Side-chain changes in a nanobody against a bacterial transmembrane protein

The target is a bacterial transmembrane protein, possibly a single domain of it: MLASWPLLAPPLVQALAMVFDEFYFHRQRGLGAWERIGHPLDTMTVLACLAWILFVQPSQRAVEIYVVLAIVSCLFVTKDEFVHARRCSSAEQWLHALLFVLHPLTLASYGLMWPAIHLGDSELPSFLRATRPLTTFVVGQSVLTTAFLLYQTIYWNLLRRRSWTPMRPSPDVR

The starting binder is a nanobody (VHH), numbered sequentially along its chain: QVQLQESGGGLVQAGGSLRLSCAASGSIDNSLIMGWYRQAPGKQREFVAISAAYYENVAGSVKGRFTISRDNAKNTVYLQMNSLEPEDTAVYYCNVKYGYGDYWGQGTQVTVSA

Here is the predicted structure of the unmutated complex.
């Protein structure tokens, strides 16, 4: 079917895990300002990596820059673990550990798909020669990631803020 | 802008050898993707060889006869063509991929006589 199908697994598993994390855990417990702002920024770092491979030819310098972008993205996401360790159940913590492992695997998978976006089948190394282009997959992932960024921004930073009830002071202790 | 200067084409008898050169210059660094393509009269342009960032590949039809190499310091790619056959007669084009762009040389004629 596809010689490159194992490359699709990390992004797909990450997407499923992120959806489960967001709609099962985050929605239920709520997010403080650190996470409400931090999560869209995490997503932006992933979009920077995706934009790079979609628009730039995979020359040696471009690969070096991508590696830097990917490392920055992986390190930036770890900022949430200080909050997660204090506020998450064991189940949510396990899922976050899984997402932490998946993140570099996903960006590495995109990096390996990168030549297939710009080169024809005959020009590609053997492990990327497939019967269907990986470009459609990467474009689709980029669209979904952008939609998720918009969701994170709108739901947690605009709609949640609009529906926020004013904080009332605790009654004084007699 | 990338500018390409091709050289090394010409007329050769079957069984002979030629070496094509393509030097890239302009606002570039020394990490280009460089390759060779050819177009015979009445046919579509076809892939011959590529020197990518971390691998090289040669078309199956010329594998074992043609070798691609490069000098990164000079941003120059070479195509060594051995055991030439009349069907290798074509205009050979240098291609460079850099940044957002895809750049082509003017082409050099290679003619292999029987």
């Amino acid at each position: 079917m596809l010689a490159s199908w194992p490359l699709l697994a990390p992004p797909l598993v990450q997407a499923l895990a992120m959806v489960f994390d967001e709609f099962y855990f985050h929605r239920q417990r709520g997010l403080g300002a650190w996470e409400r702002i931090g999560h869209p920024l995490d997503t932006m770092t992933v979009l920077a990596c995706l934009a790079w491979i979609l628009f730039v030819q995979p020359s040696q310098r471009a690969v070096e820059i991508y590696v830097v972008l990917a490392i920055v993205s992986c390190l930036f996401v770890t900022k949430d673990e200080f909050v997660h360790a204090r506020r998450c159940s064991s189940a949510e913590q396990w899922l976050h550990a899984l997402l932490f492992v998946l993140h570099p695997l996903t960006l590495a998978s995109y990096g390996l798909m990168w030549p297939a976006i710009h080169l024809g089948d005959s020009e590609l190394p053997s492990f990327l020669r497939a019967t269907r282009p990986l470009t459609t997959f990467v474009v689709g992932q980029s669209v979904l990631t952008t939609a998720f960024l918009l969701y994170q921004t709108i739901y947690w930073n605009l709609l949640r803020r609009r529906s926020w009830t004013p904080m009332r002071p605790s009654p004084d202790v007699r | 802008q990338v500018q390409l200067q091709e050289s090394g084409g010409g007329l050769v008898q079957a069984g002979g050898s030629l070496r094509l050169s393509c030097a890239a210059s302009g606002s570039i660094d020394n990490s280009l993707i460089m390759g060779w393509y050819r177009q015979a009269p009445g046919k579509q342009r076809e892939f011959v060889a590529i020197s990518a960032a971390y691998y090289e590949n040669v078309a199956g039809s010329v594998k074992g006869r043609f070798t691609i190499s490069r000098d990164n310091a000079k941003n120059t790619v070479y195509l060594q063509m051995n055991s030439l056959e009349p069907e290798d007669t074509a205009v050979y084009y240098c291609n460079v991929k850099y940044g957002y762009g895809d750049y082509w040389g003017q082409g050099t004629q290679v003619t292999v006589s029987a």

All structures and outcomes here are computed predictions, with no measurement of affinity behind them.

1. The starting nanobody is the first reference, the design against which a change is judged. The change is asparagine in place of Lys97, a CDR3 residue that lies against the target's Gln57 and Leu119. The variant ranks worse and is set aside. Asn97 hydrogen-bonds to Gln57 but no longer reaches Leu119. The binder's Tyr54 and Tyr55 find additional contacts, while its Gly99 loses a backbone hydrogen bond to target Gln57 and its Asn57 loses one to target Ser122. The long hydrocarbon stem of lysine probably supplies packing that a short amide cannot replace.

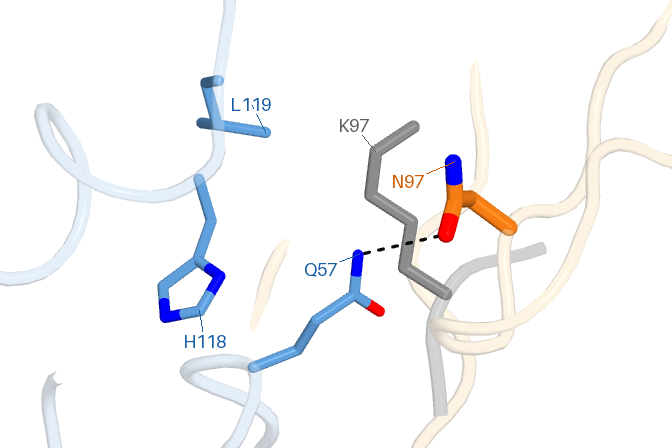
Asparagine in place of Lys97 beside target Gln57, His118 and Leu119, with the old side chain gray, the new one orange and the target's residues blue. Only one of the repeated predictions is pictured each time, with dashes for its possible hydrogen bonds; some don't hold up in repeat predictions, and the text doesn't count them.

2. Phenylalanine is tried in place of Tyr100, whose ring in CDR3 rests on the target's Phe55 and Val56. The calculation favors this change, and the variant becomes the reference. Phe100 keeps the same partners, so the contacts alone do not explain the gain. Both partners are nonpolar, and a plausible reading is that the ring does the useful work, while the tyrosine hydroxyl gives up water with little in return.

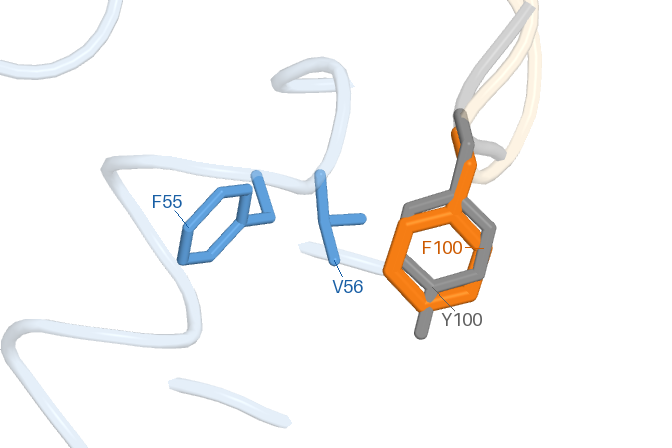
Phenylalanine in place of Tyr100, with target Phe55 and Val56.

3. This step puts tyrosine in place of Ile33, which projects from CDR1 onto the target's Pro58 and Ser59. The result is inferior by the score, and isoleucine stays. Tyr33 keeps Pro58 and reaches target Leu119, leaving Ser59 to the binder's Tyr98. In CDR2, however, Ile50 comes away from Leu119, and Ala53 from Ser59 and Gln60. The larger ring appears to win its new contact by displacing its neighbors.

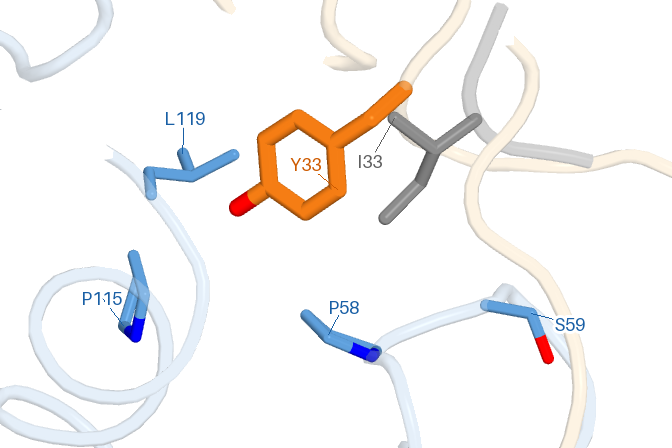
Tyrosine in place of Ile33, with target Pro58, Ser59, Pro115 and Leu119.

4. Threonine goes in place of Tyr98, a CDR3 residue that only grazes the target's Gln57. The change is predicted to be severely damaging and is dropped. Thr98 lightly touches Gln57 and Ser59, but the salt bridge from binder Asp29 to target Arg61 disappears. Binder Ala53 also leaves target Ser59, and binder Tyr55 leaves target Leu124. Losses so widely spread suggest that the tyrosine helps to hold the binding loops in position.

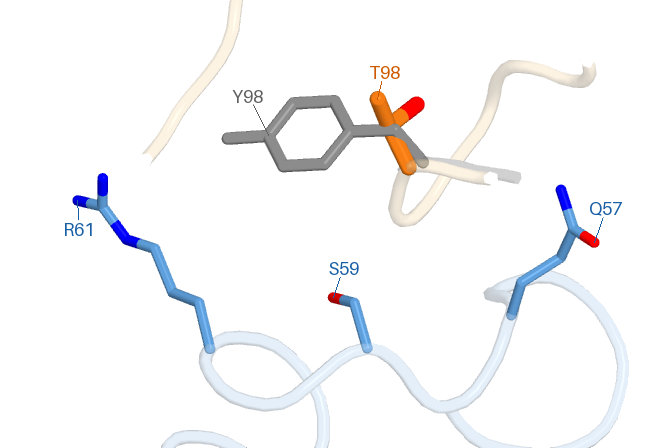
Threonine in place of Tyr98, with target Gln57, Ser59 and Arg61.

5. The change here is aspartate in place of Ile33, the CDR1 side chain covering the target's Pro58 and Ser59. It is strongly disfavored by the calculation, and the reference stands. The variant has no reliably modelled binding pose, so its contacts cannot be described. A carboxylate is costly to strip of water and makes a poor partner for a proline ring, which may compound the loss of isoleucine's nonpolar surface.

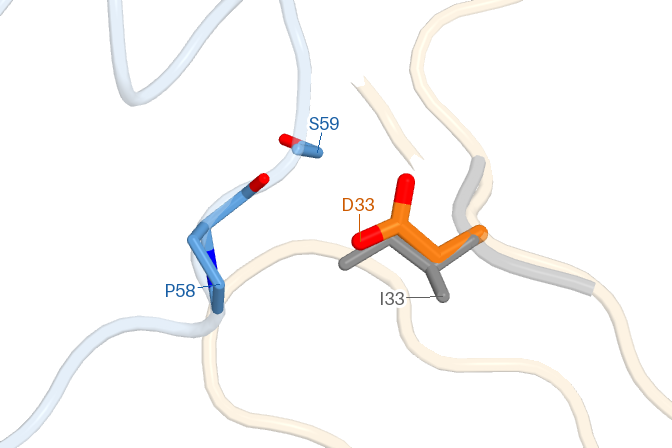
Aspartate in place of Ile33, with the variant laid onto the earlier design's pose beside target Pro58 and Ser59.

6. Proline is introduced in place of Phe100, the CDR3 ring that sits against the target's Phe55 and Val56. This variant ranks far worse and is discarded. Pro100 makes only a glancing contact with Phe55 and loses Val56. Although largely nonpolar, proline lacks the reach of either aromatic residue tried here. It also constrains the backbone next to binder Gly99, which may add to the cost.

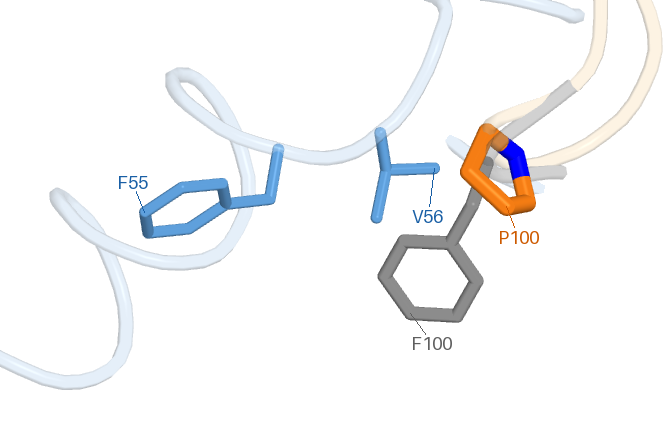
Proline in place of Phe100, with target Phe55 and Val56.

7. The step tests glutamine in place of Gly101, a CDR3 residue in faint contact with the target's Gln57. By the score the variant is greatly inferior, so glycine is retained. Gln101 touches Gln57 just as faintly, and the contacts offer no explanation. Glycine can adopt backbone angles that strain other residues, and the loop may need that freedom to present Phe100.

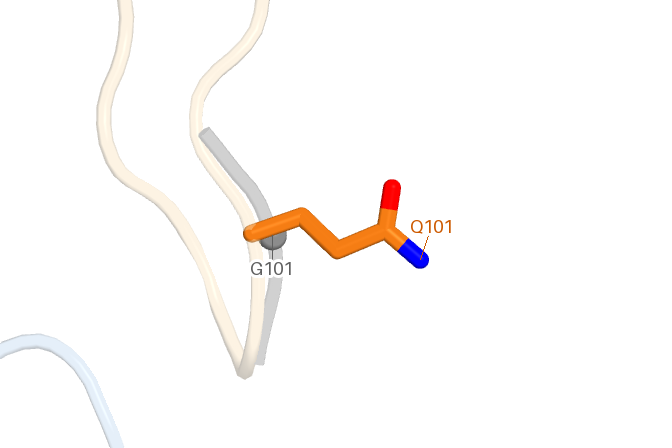
Glutamine in place of Gly101, with no target residue near enough to be drawn.

8. Asparagine is set in place of Ser31 in CDR1. In the reference, this serine lies against the target's Gln60, and the two are hydrogen-bonded backbone to backbone. The calculation disfavors the change, and it is not kept. Asn31 still touches Gln60 and hydrogen-bonds to it, though no longer between backbones. Nearby, the salt bridge from binder Asp29 to target Arg61 gives way to simple packing. The longer side chain seems to disturb the close approach of CDR1 to this helix.

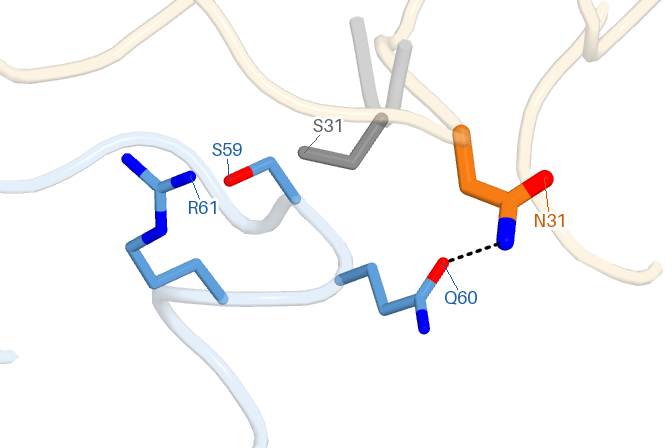
Asparagine in place of Ser31, with target Ser59, Gln60 and Arg61.

9. This variant carries alanine in place of Ile33, the binder's CDR1 contact with target Pro58 and Ser59. It ranks far below the reference and goes no further. The calculation yields no trustworthy pose for it. Since alanine adds neither charge nor bulk, the likely cause is the missing packing surface. That implies the aspartate of step 5 suffers from more than its charge.

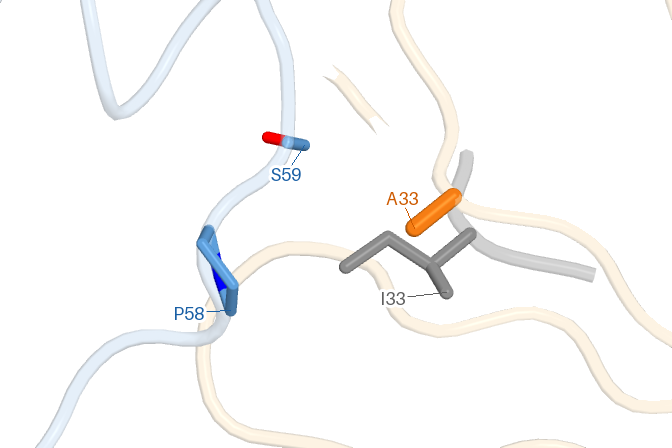
Alanine in place of Ile33, with target Pro58 and Ser59.

10. Serine is tried in place of Ile33, again in CDR1 opposite the target's Pro58 and Ser59. The prediction is that the change is highly damaging, and isoleucine remains. Ser33 leaves both partners and merely brushes target Leu119. The salt bridge from binder Asp29 to target Arg61 is reduced to packing, and binder Ala53 loses target Gln60. Taken together, the variants here suggest a need for a medium-sized nonpolar side chain: the smaller residues fare very badly, and the oversized tyrosine costs less but still falls short.

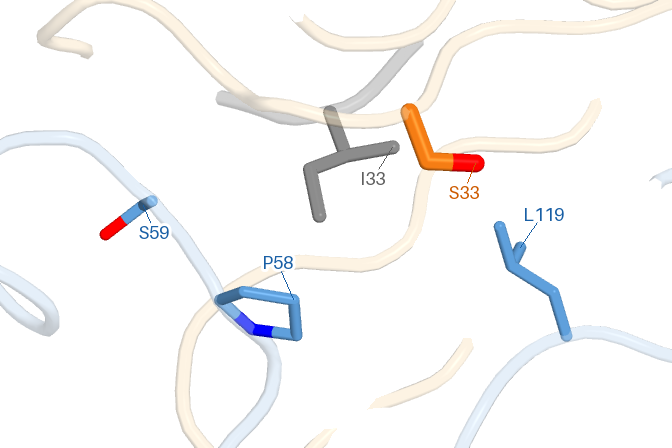
Serine in place of Ile33, with target Pro58, Ser59 and Leu119.

11. The change is lysine in place of Ala53, whose methyl group in CDR2 fits against the target's Ser59 and Gln60. The calculation disfavors it heavily, and the reference is unchanged. No dependable pose emerges, so the reason can only be inferred. A site that alanine already reaches probably has little room for a long, charged side chain.

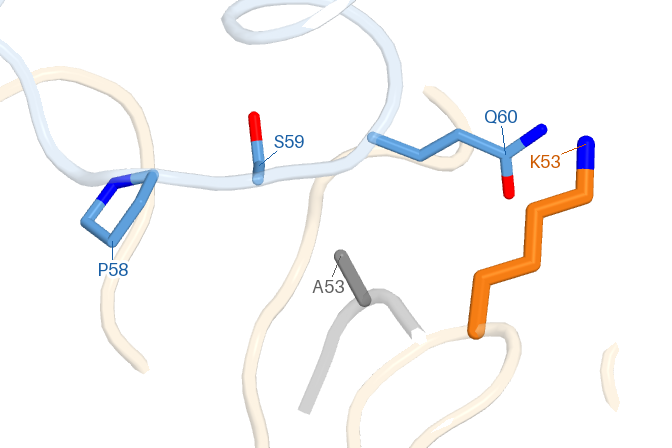
Lysine in place of Ala53, with the variant laid onto the earlier design's pose beside target Pro58, Ser59 and Gln60.

12. Lysine goes in place of Gly99, the CDR3 residue whose backbone hydrogen-bonds to the backbone of target Gln57. The variant ranks worse and is not adopted. Lys99 preserves that bond, but its side chain finds no steady partner. Elsewhere, binder Ser31 trades its packing on target Gln60 for hydrogen bonding to Ser59 and the Gln60 backbone, and binder Ile50 loses target Leu119. The added side chain may unsettle the fit at a position that seems to work through its backbone.

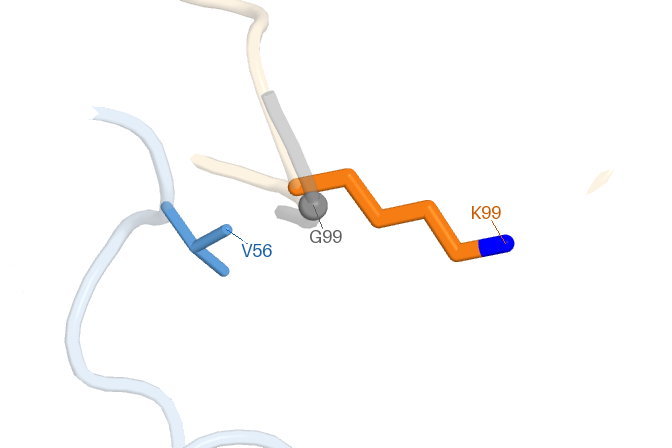
Lysine in place of Gly99, with target Val56.

13. This step places tyrosine in place of Leu32, a CDR1 residue with no persistent contact with the target. The change is predicted to be advantageous, and the variant becomes the reference, carrying Phe100 with it. Tyr32 only skims the target's Ser59, which is too little to explain the gain. The ring may instead steady CDR1 between Ser31 and Ile33, both of which meet the target directly.

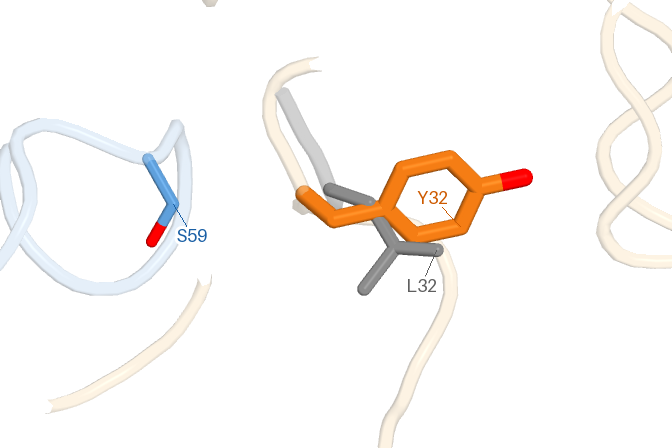
Tyrosine in place of Leu32, with target Ser59.

14. Valine is tested in place of Ala53, the small CDR2 contact with the target's Ser59 and Gln60. The variant is inferior by the score, and alanine is kept. Val53 packs against target Pro115 instead. The binder's adjacent Tyr54 loses target Gln60 and Val63, and the salt bridge from binder Asp29 to target Arg61 breaks. As with lysine, the likely difficulty is space, since even a modest branch appears to move CDR2 off its site.

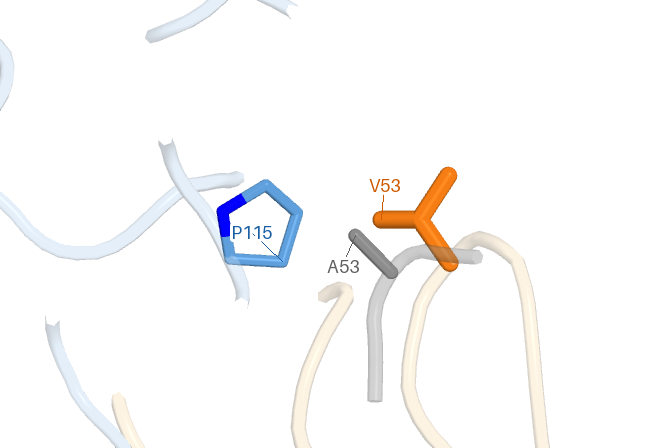
Valine in place of Ala53, with the old binder laid onto the new pose beside target Pro115.

15. The change is glycine in place of Ala52, a CDR2 residue that has no lasting contact with the target. It is disfavored by the calculation and left out. Gly52 makes no steady contact either, yet the binder shifts on the target. Binder Ser31 loses its packing and backbone hydrogen bond with target Gln60. Binder Asp29 exchanges its salt bridge to target Arg61 for contact with Gln60 and hydrogen bonds to Ser59 and the Arg61 backbone. Removing the methyl group may loosen CDR2 enough to alter the whole approach.

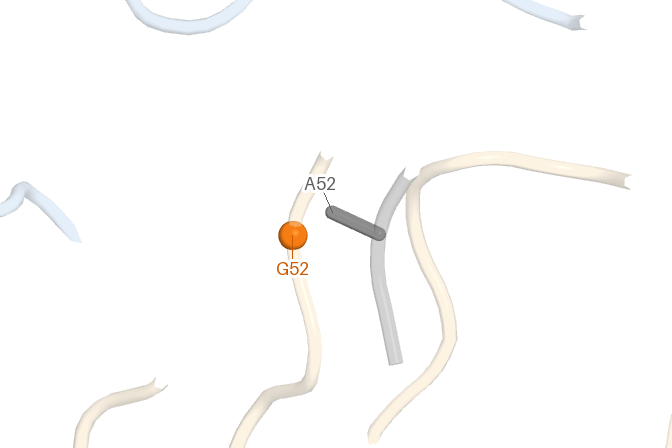
Glycine in place of Ala52, with no target residue near enough to be drawn.

The best design overall is that of step 13, with phenylalanine in place of Tyr100 and tyrosine in place of Leu32. It ranks far better than the starting nanobody, and its interface is predicted with moderate confidence.

Its sequence is: QVQLQESGGGLVQAGGSLRLSCAASGSIDNSYIMGWYRQAPGKQREFVAISAAYYENVAGSVKGRFTISRDNAKNTVYLQMNSLEPEDTAVYYCNVKYGFGDYWGQGTQVTVSA

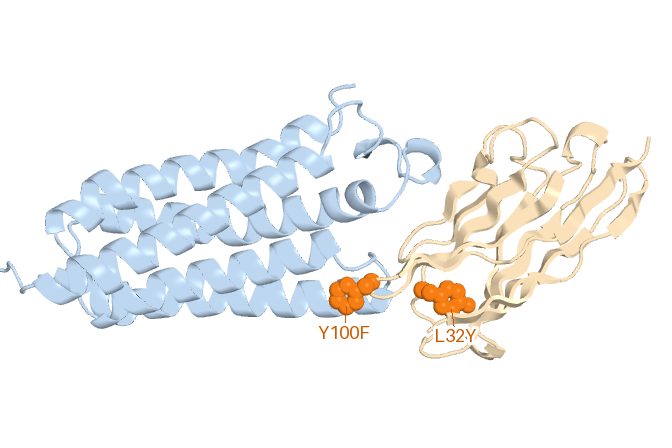
The whole final complex, with the target pale blue, the binder pale orange and the side chains that differ from the start shown as orange spheres.

For this target, the predictions favor a binder that closely follows the stretch from Phe55 to Arg61. In the binder, that means an aromatic ring at position 100, preferably phenylalanine, against target Phe55 and Val56, and isoleucine at 33 over target Pro58 and Ser59. Lysine at 97 spans target Gln57 and Leu119. Small residues suit the close approaches: glycine at 99 beside target Gln57, serine at 31 beside Gln60, and alanine at 53 against Ser59 and Gln60. The salt bridge from binder Asp29 to target Arg61 is lost in several poorer variants, although Asp29 itself is never changed.

The rest of the modelled interface is also untested by substitution. Binder Tyr54 packs against target Gln60 and Val63, while binder Tyr37, Phe47, Ile50, Tyr55 and Asn57 cover the target's Leu119, Ser122, Glu123 and Pro125 with packing and hydrogen bonds.

Binder residues with little or no target contact matter too, and the predictions favor tyrosine at 32 and 98, alanine at 52 and glycine at 101. They disfavor small, charged or oversized residues at 33, proline at 100, asparagine at 97, and added bulk at 31, 53, 99 or 101. A new contact or hydrogen bond is no assurance of better predicted binding when it comes at the expense of the existing fit.